# Mutations in a minibinder against a Pontixanthobacter superoxide dismutase family protein

The target is a superoxide dismutase family protein from Pontixanthobacter.

Target sequence: MTFAKIPLALLALTFLSACAGQQVAPTGEDDAFSKTVATGTFKNANGEAIGEVQLTETTGQVRLSAKISGLTAGQRGFHLHQTGSCESPDFKSAGGHLNPLDRSHGSKSEGGSHLGDLPNLITNEAGQSMLTAKFTNHAEQVLAWIFDEDGTAVMIHAEPDDYLTDPTGAAGPRVACAVLVRP

Starting binder sequence: MKRLVVNRGKSPEEEFEKVLDALPLDEQDRRDLTEIYEFYAAPPTPRLPPQLSGLLENYARQQGFEIEFIDQ

Predicted structure:
């Protein structure tokens, strides 16, 4: 059970491609197994685009993926916020963390976490970050909460989330924001 | 809640495989976690990249597990 087995699965996709279109690709399987249900573009306080976020639905569950560049190396809090508004420079228009179940901040807290509490974004020495996360609730419910009347924003904070301290994990100011929109 | 111990001071590949084997992950979860692992572990490292802790905790929690990280 080494990582070599997983690259072999990716190689199988290339073999299907080499087998002349019988790689049922692009197949209805791509549509049936994974579908984009939201996207957003991260902009910093100066309005510069620095990354993208995507929500996909697979097998009745919502997954988030994000790719960001142009940040300095380190950890930053990464959260969904309850209002789909990204007014620069402080992004306070996005409100607090998305919290439809009225829980406390942080996966390490008693009574946590917010639905919008996600793992810290990690930026490498090249200034690049990649993040994925999965939501527990069924996709229909998650999307209803995300695309309620107020919408939802995704936020990058200046400091790491400690996963514990109400209301924000001590993550500090907001440095980039993305409004989630339907494709 | 079930507990899973992950030793960041041991072989990164073996510890990551331990997580994949212990959690009831679907195929999409496995692909997503592997992509992230490869992104942060592209140059081989002697320890599990610390960047993975929050990600692994997120997936474990969804399955009723809590991960305890140790550094020995």
């Amino acid at each position: 059970m080494t990582f070599a087995k997983i690259p072999l699965a990716l190689l199988a996709l290339t073999f299907l491609s080499a087998c002349a279109g019988q790689q049922v690709a692009p197949t209805g399987e791509d549509d049936a197994f994974s579908k984009t249900v939201a996207t957003g573009t991260f902009k910093n306080a100066n309005g510069e685009a620095i990354g993208e976020v995507q929500l996909t639905e697979t097998t009745g569950q919502v997954r988030l993926s994000a790719k960001i560049s142009g940040l300095t190396a380190g950890q930053r809090g990464f959260h969904l916020h309850q209002t789909g508004s990204c007014e620069s420079p402080d992004f306070k228009s996005a409100g607090g963390h998305l919290n439809p179940l009225d829980r406390s901040h942080g996966s390490k807290s008693e009574g946590g976490s917010h639905l919008g509490d996600l793992p810290n974004l990690i930026t490498n020495e090249a200034g690049q970050s990649m993040l994925t996360a999965k939501f527990t609730n069924h996709a229909e419910q998650v999307l209803a909460w995300i695309f309620d009347e107020d919408g939802t924003a995704v936020m990058i904070h200046a400091e790491p989330d400690d996963y514990l301290t109400d209301p924000t994990g001590a993550a500090g100011p907001r440095v980039a924001c993305a409004v989630l929109v339907r494709p | 809640m079930k507990r899973l111990v992950v030793n960041r001071g041991k072989s990164p590949e073996e510890e990551f495989e331990k997580v994949l084997d212990a959690l009831p992950l679907d195929e999409q979860d496995r692909r997503d976690l592997t992509e992230i692992y490869e992104f942060y572990a592209a140059p081989p490292t002697p320890r599990l990249p610390p960047q993975l802790s929050g990600l692994l905790e997120n997936y474990a929690r969804q399955q009723g597990f809590e991960i305890e990280f140790i550094d020995q």

All structures and binding outcomes described here are computational predictions, and none has been measured.

## Q51N

In the starting design, which serves as the first lead, Q51 lies in the binder's third helix and rests against target I122. Introducing Q51N leaves the predicted affinity for the target essentially unchanged.

Asparagine keeps the amide group on a side chain one carbon shorter and still reaches I122, although binder L55 loses contact with target T132. The extra length of glutamine appears to matter little in this setting. The lead retains Q51.

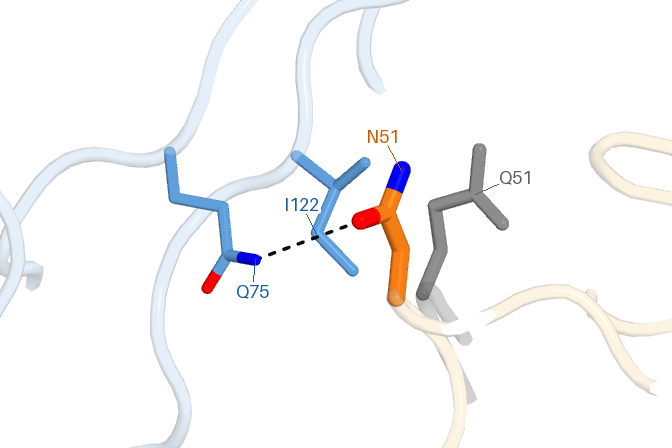
Q51N near target Q75 and I122, with the old side chain in gray, the new one in orange and target residues in blue. Here and below, any dashes link polar atoms that lie close in one sampled model; only those that persist from model to model count as bonds in the text.

## F39V

F39, in the binder's second helix, lies across Q128, S129 and M130 of a target strand. Introduce F39V and the result is a decline in predicted binding.

Valine keeps only the M130 contact among these, and the binder shifts on the target. The backbone at position 39 now hydrogen bonds to target N124, which binder Y40 also touches, but binder I36, L55 and Y59 lose contacts with target M130, T132 and A133, respectively. A small branched side chain probably cannot cover the stretch of strand that the flat ring spans. F39 stays.

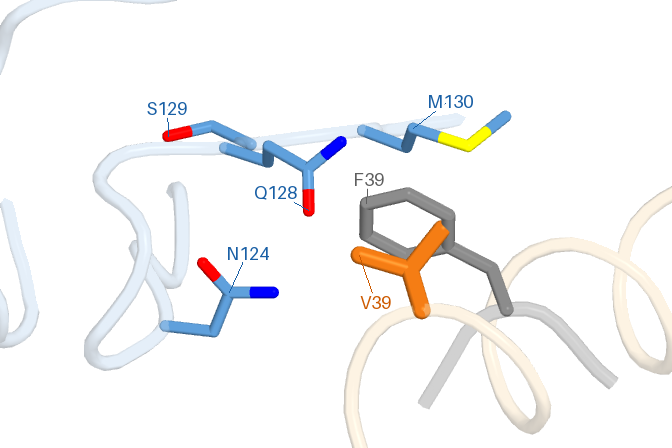
F39V beside target N124, Q128, S129 and M130.

## Y40F

The neighboring binder residue, Y40, packs against target I122 and hydrogen bonds to the backbone of I122 and M130. Judged against the current lead, Y40F is predicted to weaken binding.

Phenylalanine still meets I122, but without the hydroxyl both hydrogen bonds disappear. The binder moves, and its R61 separates from target S107. The hydroxyl likely fixes the second helix in place by pairing with exposed backbone groups, which the ring alone cannot do. The mutation is not kept.

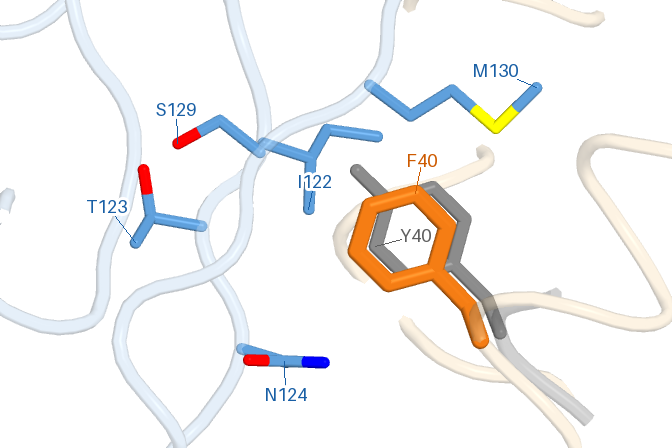
Y40F among target I122, T123, N124, S129 and M130.

## D29N

D29, near the start of the binder's second helix, forms salt bridges with target R63 and K134 and also packs against K134. The modelled interaction of the D29N variant loses strength against the current lead.

Asparagine is similar in size but uncharged. It makes neither salt bridge and only grazes K134. As the binder repositions, its D26 loses a salt bridge to target R63 and its Y59 a hydrogen bond to target T132, while L55 moves from target T132 to I122. New contacts from binder Y40 to target N124 and binder N58 to target Y163 do not compensate. A negative charge between the two basic residues seems to anchor this end of the helix, and D29 is retained.

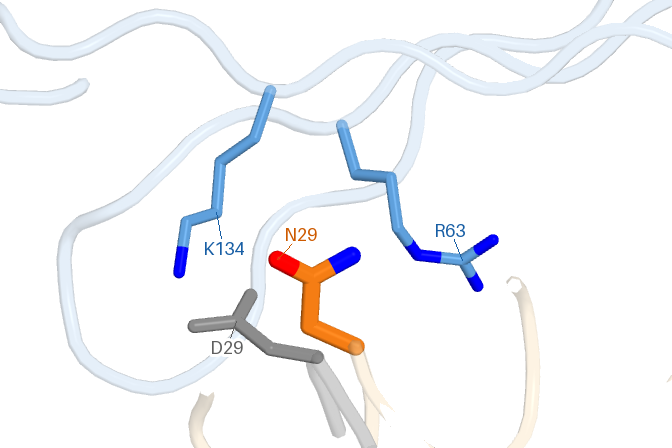
D29N with target R63 and K134.

## Q28E

Binder Q28, also in the second helix, leans on target T58 and R63. Introducing Q28E lowers the predicted affinity for the target.

Glutamate preserves both contacts and adds a hydrogen bond to T58 and a salt bridge to R63, while binder Y59 loses its packing against target T132. These mostly favorable changes do not explain the outcome. One possibility is that another acid is costly in a segment already carrying binder D26, E27, D29 and D32, several of which already pair with R63. The lead keeps glutamine.

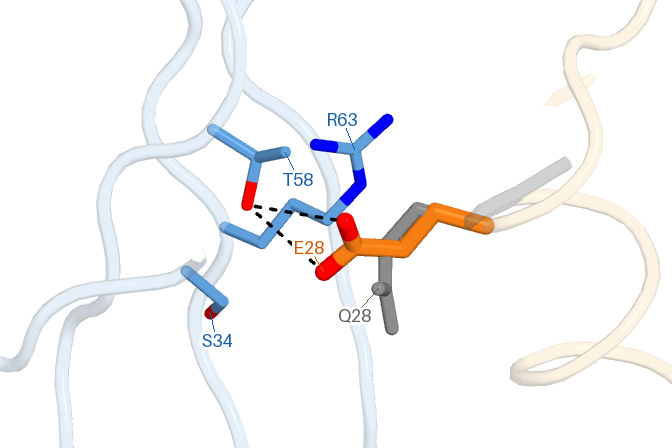
Q28E near target S34, T58 and R63.

## E17A

E17 belongs to the binder's first helix and has no consistent contact with the target. With E17A, the prediction is an improvement in binding.

Alanine makes no lasting contact either, and binder Y59 loses its hydrogen bond to target T132 and its packing against A133, so the contacts offer no explanation. Alanine favors helix formation and removes a charge from an acidic stretch, which could help indirectly. E17A is carried forward as the current lead.

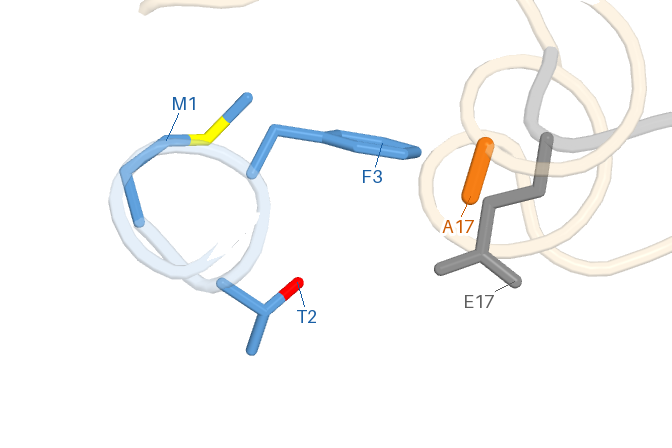
E17A with target M1, T2 and F3.

## I36V

I36 sits in the middle of the binder's second helix, against target M130, L131 and T132. Relative to the current lead, I36V confers improved binding in the model.

Valine, smaller by one methyl group, keeps M130 and T132 and gives up L131. Binder Y59 regains its contact with target A133. Less bulk may let the helices settle more comfortably against the strand, although the benefit need not grow with further trimming. The current lead becomes E17A+I36V.

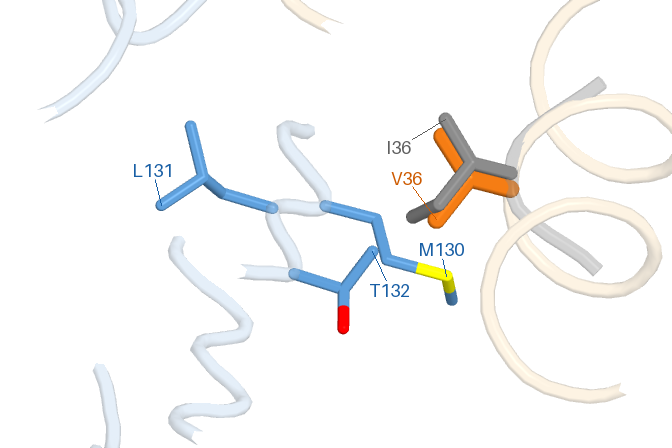
I36V against target M130, L131 and T132.

## D29E

In the current lead, binder D29 still bridges target R63 and K134. The interaction made by the D29E variant is predicted to be far weaker than that of the lead.

Glutamate maintains the packing and salt bridge with K134 but no longer pairs with R63. Binder Q28 also loses target T58, while binder Y59 recovers its hydrogen bond to target T132. Taken with D29N, this suggests that the site needs both the charge and the short reach of aspartate, since neither substitute engages the two basic residues together. D29 remains in place.

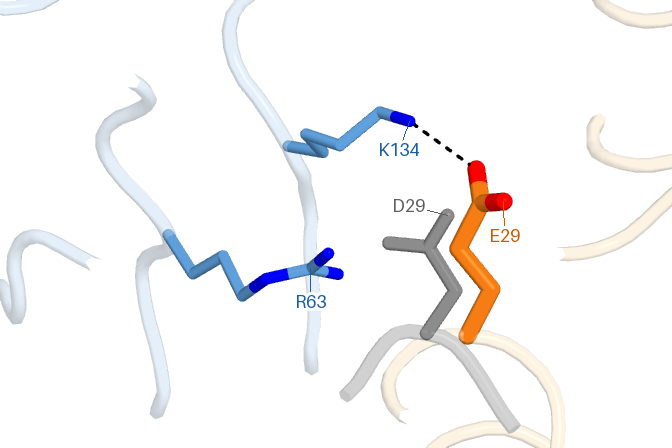
D29E with target R63 and K134.

## Y59W

Y59, in the binder's third helix, packs along target T132, A133 and K134. Introducing Y59W decreases the computed affinity for the target.

Tryptophan touches the same residues, so the contacts do not reveal the cause. Its larger ring system may fit less well, and it lacks the hydroxyl with which tyrosine can hydrogen bond to T132 in some designs. Tyrosine is kept.

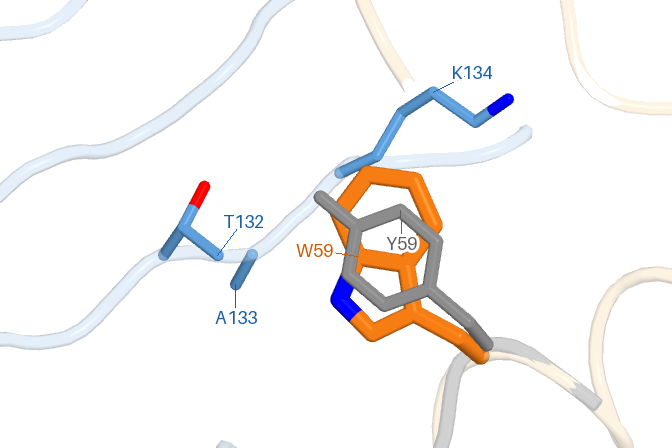
Y59W along target T132, A133 and K134.

## Q28D

Binder Q28 continues to rest on target T58 and R63 in the current lead. Introduce Q28D and predicted binding falls steeply.

Aspartate touches both residues, without the hydrogen bond or salt bridge that glutamate makes, and contacts alone do not account for so large a loss. Both acids fare worse than the neutral amide, which points to negative charge being unwelcome here. Aspartate may suffer more because it has no compensating polar bonds and is less suited to a helix. The lead keeps Q28.

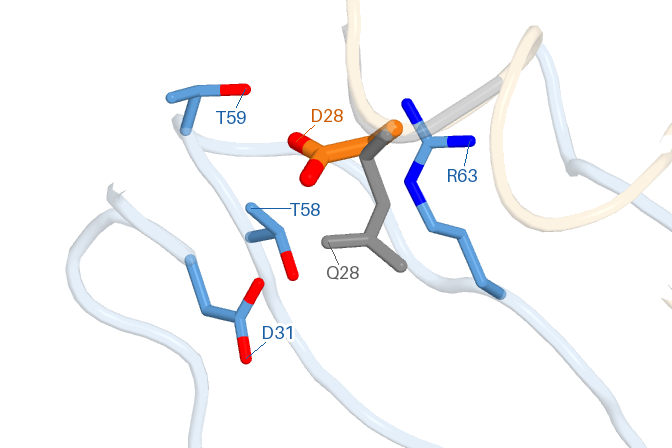
Q28D near target D31, T58, T59 and R63.

## V36A

Binder V36 contacts target M130 and T132. Judged against the current lead, V36A confers no appreciable change in predicted binding.

Alanine reaches only M130. Binder L55 trades target T132 for P119, and binder Y59 hydrogen bonds to T132, adjustments that may offset the lost packing. Across isoleucine, valine and alanine, the position appears to prefer the smaller side chains, with no further gain below valine. V36 stays in the lead.

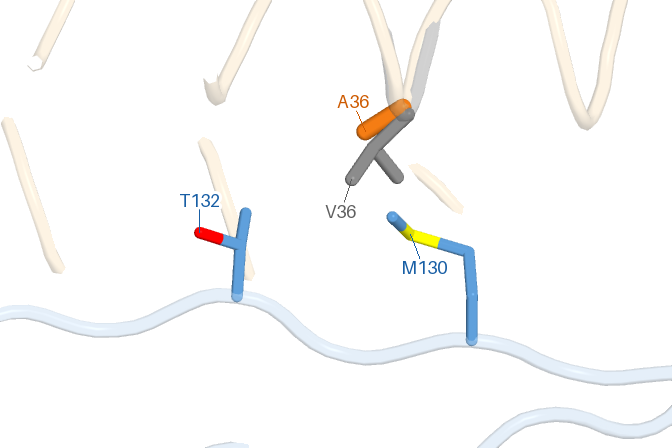
V36A beside target M130 and T132.

## G54E

G54, in the binder's third helix, has no side chain and makes only glancing contact with target P119 and Y163. The modelled interaction of the G54E variant gains strength over the current lead.

Glutamate packs against target I122 and Y163 and hydrogen bonds to Y163. Binder Q51 gains hydrogen bonds to the backbone of target N120 and I122, and binder Y40 now touches target S129, although binder L55 and Y59 lose their packing against T132. The long side chain probably fills space left empty by glycine while offering an acceptor to the tyrosine hydroxyl. Replacing a flexible glycine may also steady the helix. The current lead becomes E17A+I36V+G54E.

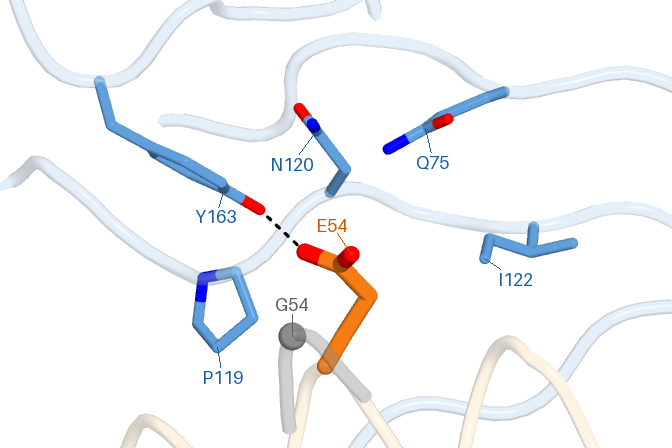
G54E among target Q75, P119, N120, I122 and Y163.

## D26A

D26, in the loop before the binder's second helix, forms a salt bridge with target R63. Introducing D26A leaves the expected affinity about where it was.

Alanine loses the salt bridge and scarcely reaches R63, with no changes elsewhere. This pairing seems dispensable, perhaps because binder D29 already supplies R63 with a counter-charge. The lead is unchanged and retains D26.

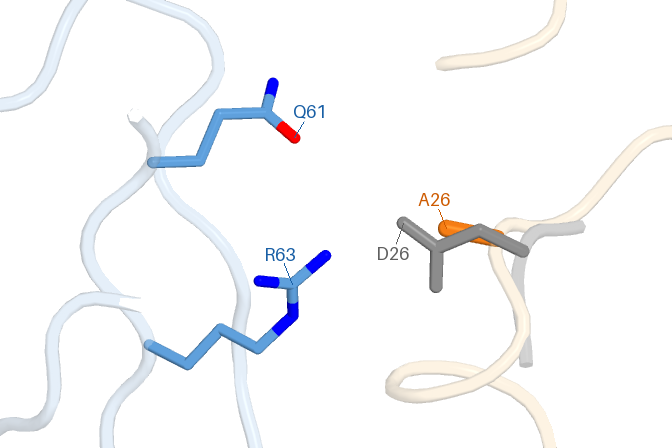
D26A near target Q61 and R63.

## F39E

The ring of binder F39 still spans target Q128, S129 and M130. With F39E, the model gives a decline in binding.

Glutamate holds only M130 and forms no salt bridge, while binder L55 picks up target L131. Valine and glutamate differ greatly in polarity, yet both lose Q128 and S129 and both do worse, so the broad aromatic face is the likely missing feature. F39 is retained.

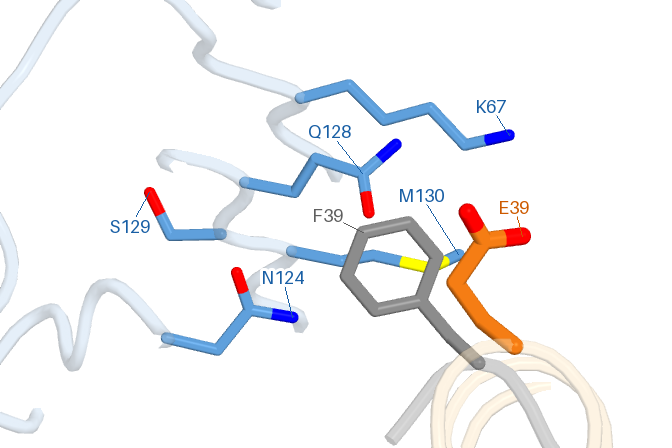
F39E near target K67, N124, Q128, S129 and M130.

## Q62R

Q62, toward the end of the binder's third helix, hydrogen bonds to the backbone of target K134 and packs against T136. Compared with the current lead, Q62R is predicted to bind far more weakly.

Arginine keeps the K134 backbone bond but leaves T136, reaching instead to P119 and the backbone of D117. The binder shifts: its Y40 loses packing against target S129 and M130, and its Q51 loses the bond to target N120. Binder Y40, E54 and Y59 gain contacts with target I122, Q75 and P119, respectively. The long, charged side chain plausibly finds its new partners at the expense of the fit elsewhere. Q62 stays.

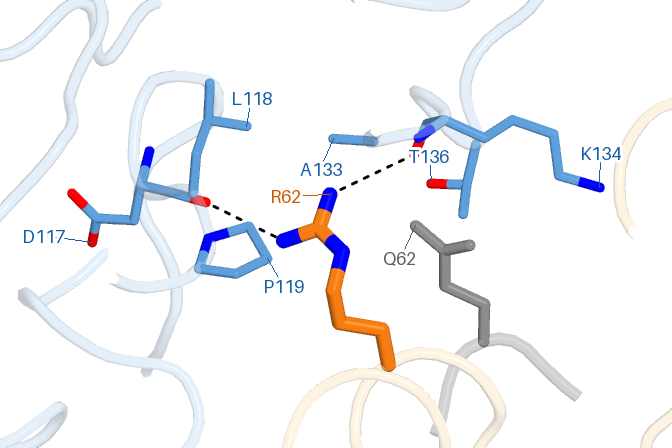
Q62R among target D117, L118, P119, A133, K134 and T136.

## E17A+I36V+G54E

The best design overall is E17A+I36V+G54E. Its interface is modelled with confidence, and its predicted binding is much stronger than that of the starting design.

Final binder sequence: MKRLVVNRGKSPEEEFAKVLDALPLDEQDRRDLTEVYEFYAAPPTPRLPPQLSELLENYARQQGFEIEFIDQ

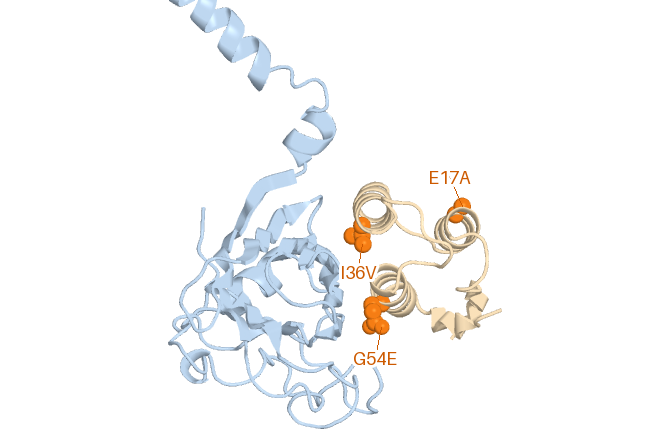
The whole final complex, with the target in pale blue, the binder in pale orange and side chains that differ from the start as orange spheres.

## What the predictions favor against this target

The predictions favor a binder whose second and third helices cover the target strand from Q128 to K134, along with neighboring I122 and R63. On the second helix, position 29 calls for aspartate to pair with both target R63 and K134, position 39 for a broad aromatic ring, and position 40 for tyrosine, whose hydroxyl bonds to the target backbone. Neutral glutamine is preferred at 28, and a small nonpolar side chain at 36.

On the third helix, glutamate at 54 engages target I122 and Y163, tyrosine suits 59, and glutamine suits 62. Binder position 26 tolerates losing its charge, and 51 accepts a shorter amide, though this is tested only before G54E adds its backbone bonds. Away from the interface, alanine is favored over glutamate at 17.

The changes to avoid in the binder, according to the predictions, are an acid at 28, a neutral or longer replacement at 29, loss of the ring at 39 or the hydroxyl at 40, tryptophan at 59 and arginine at 62.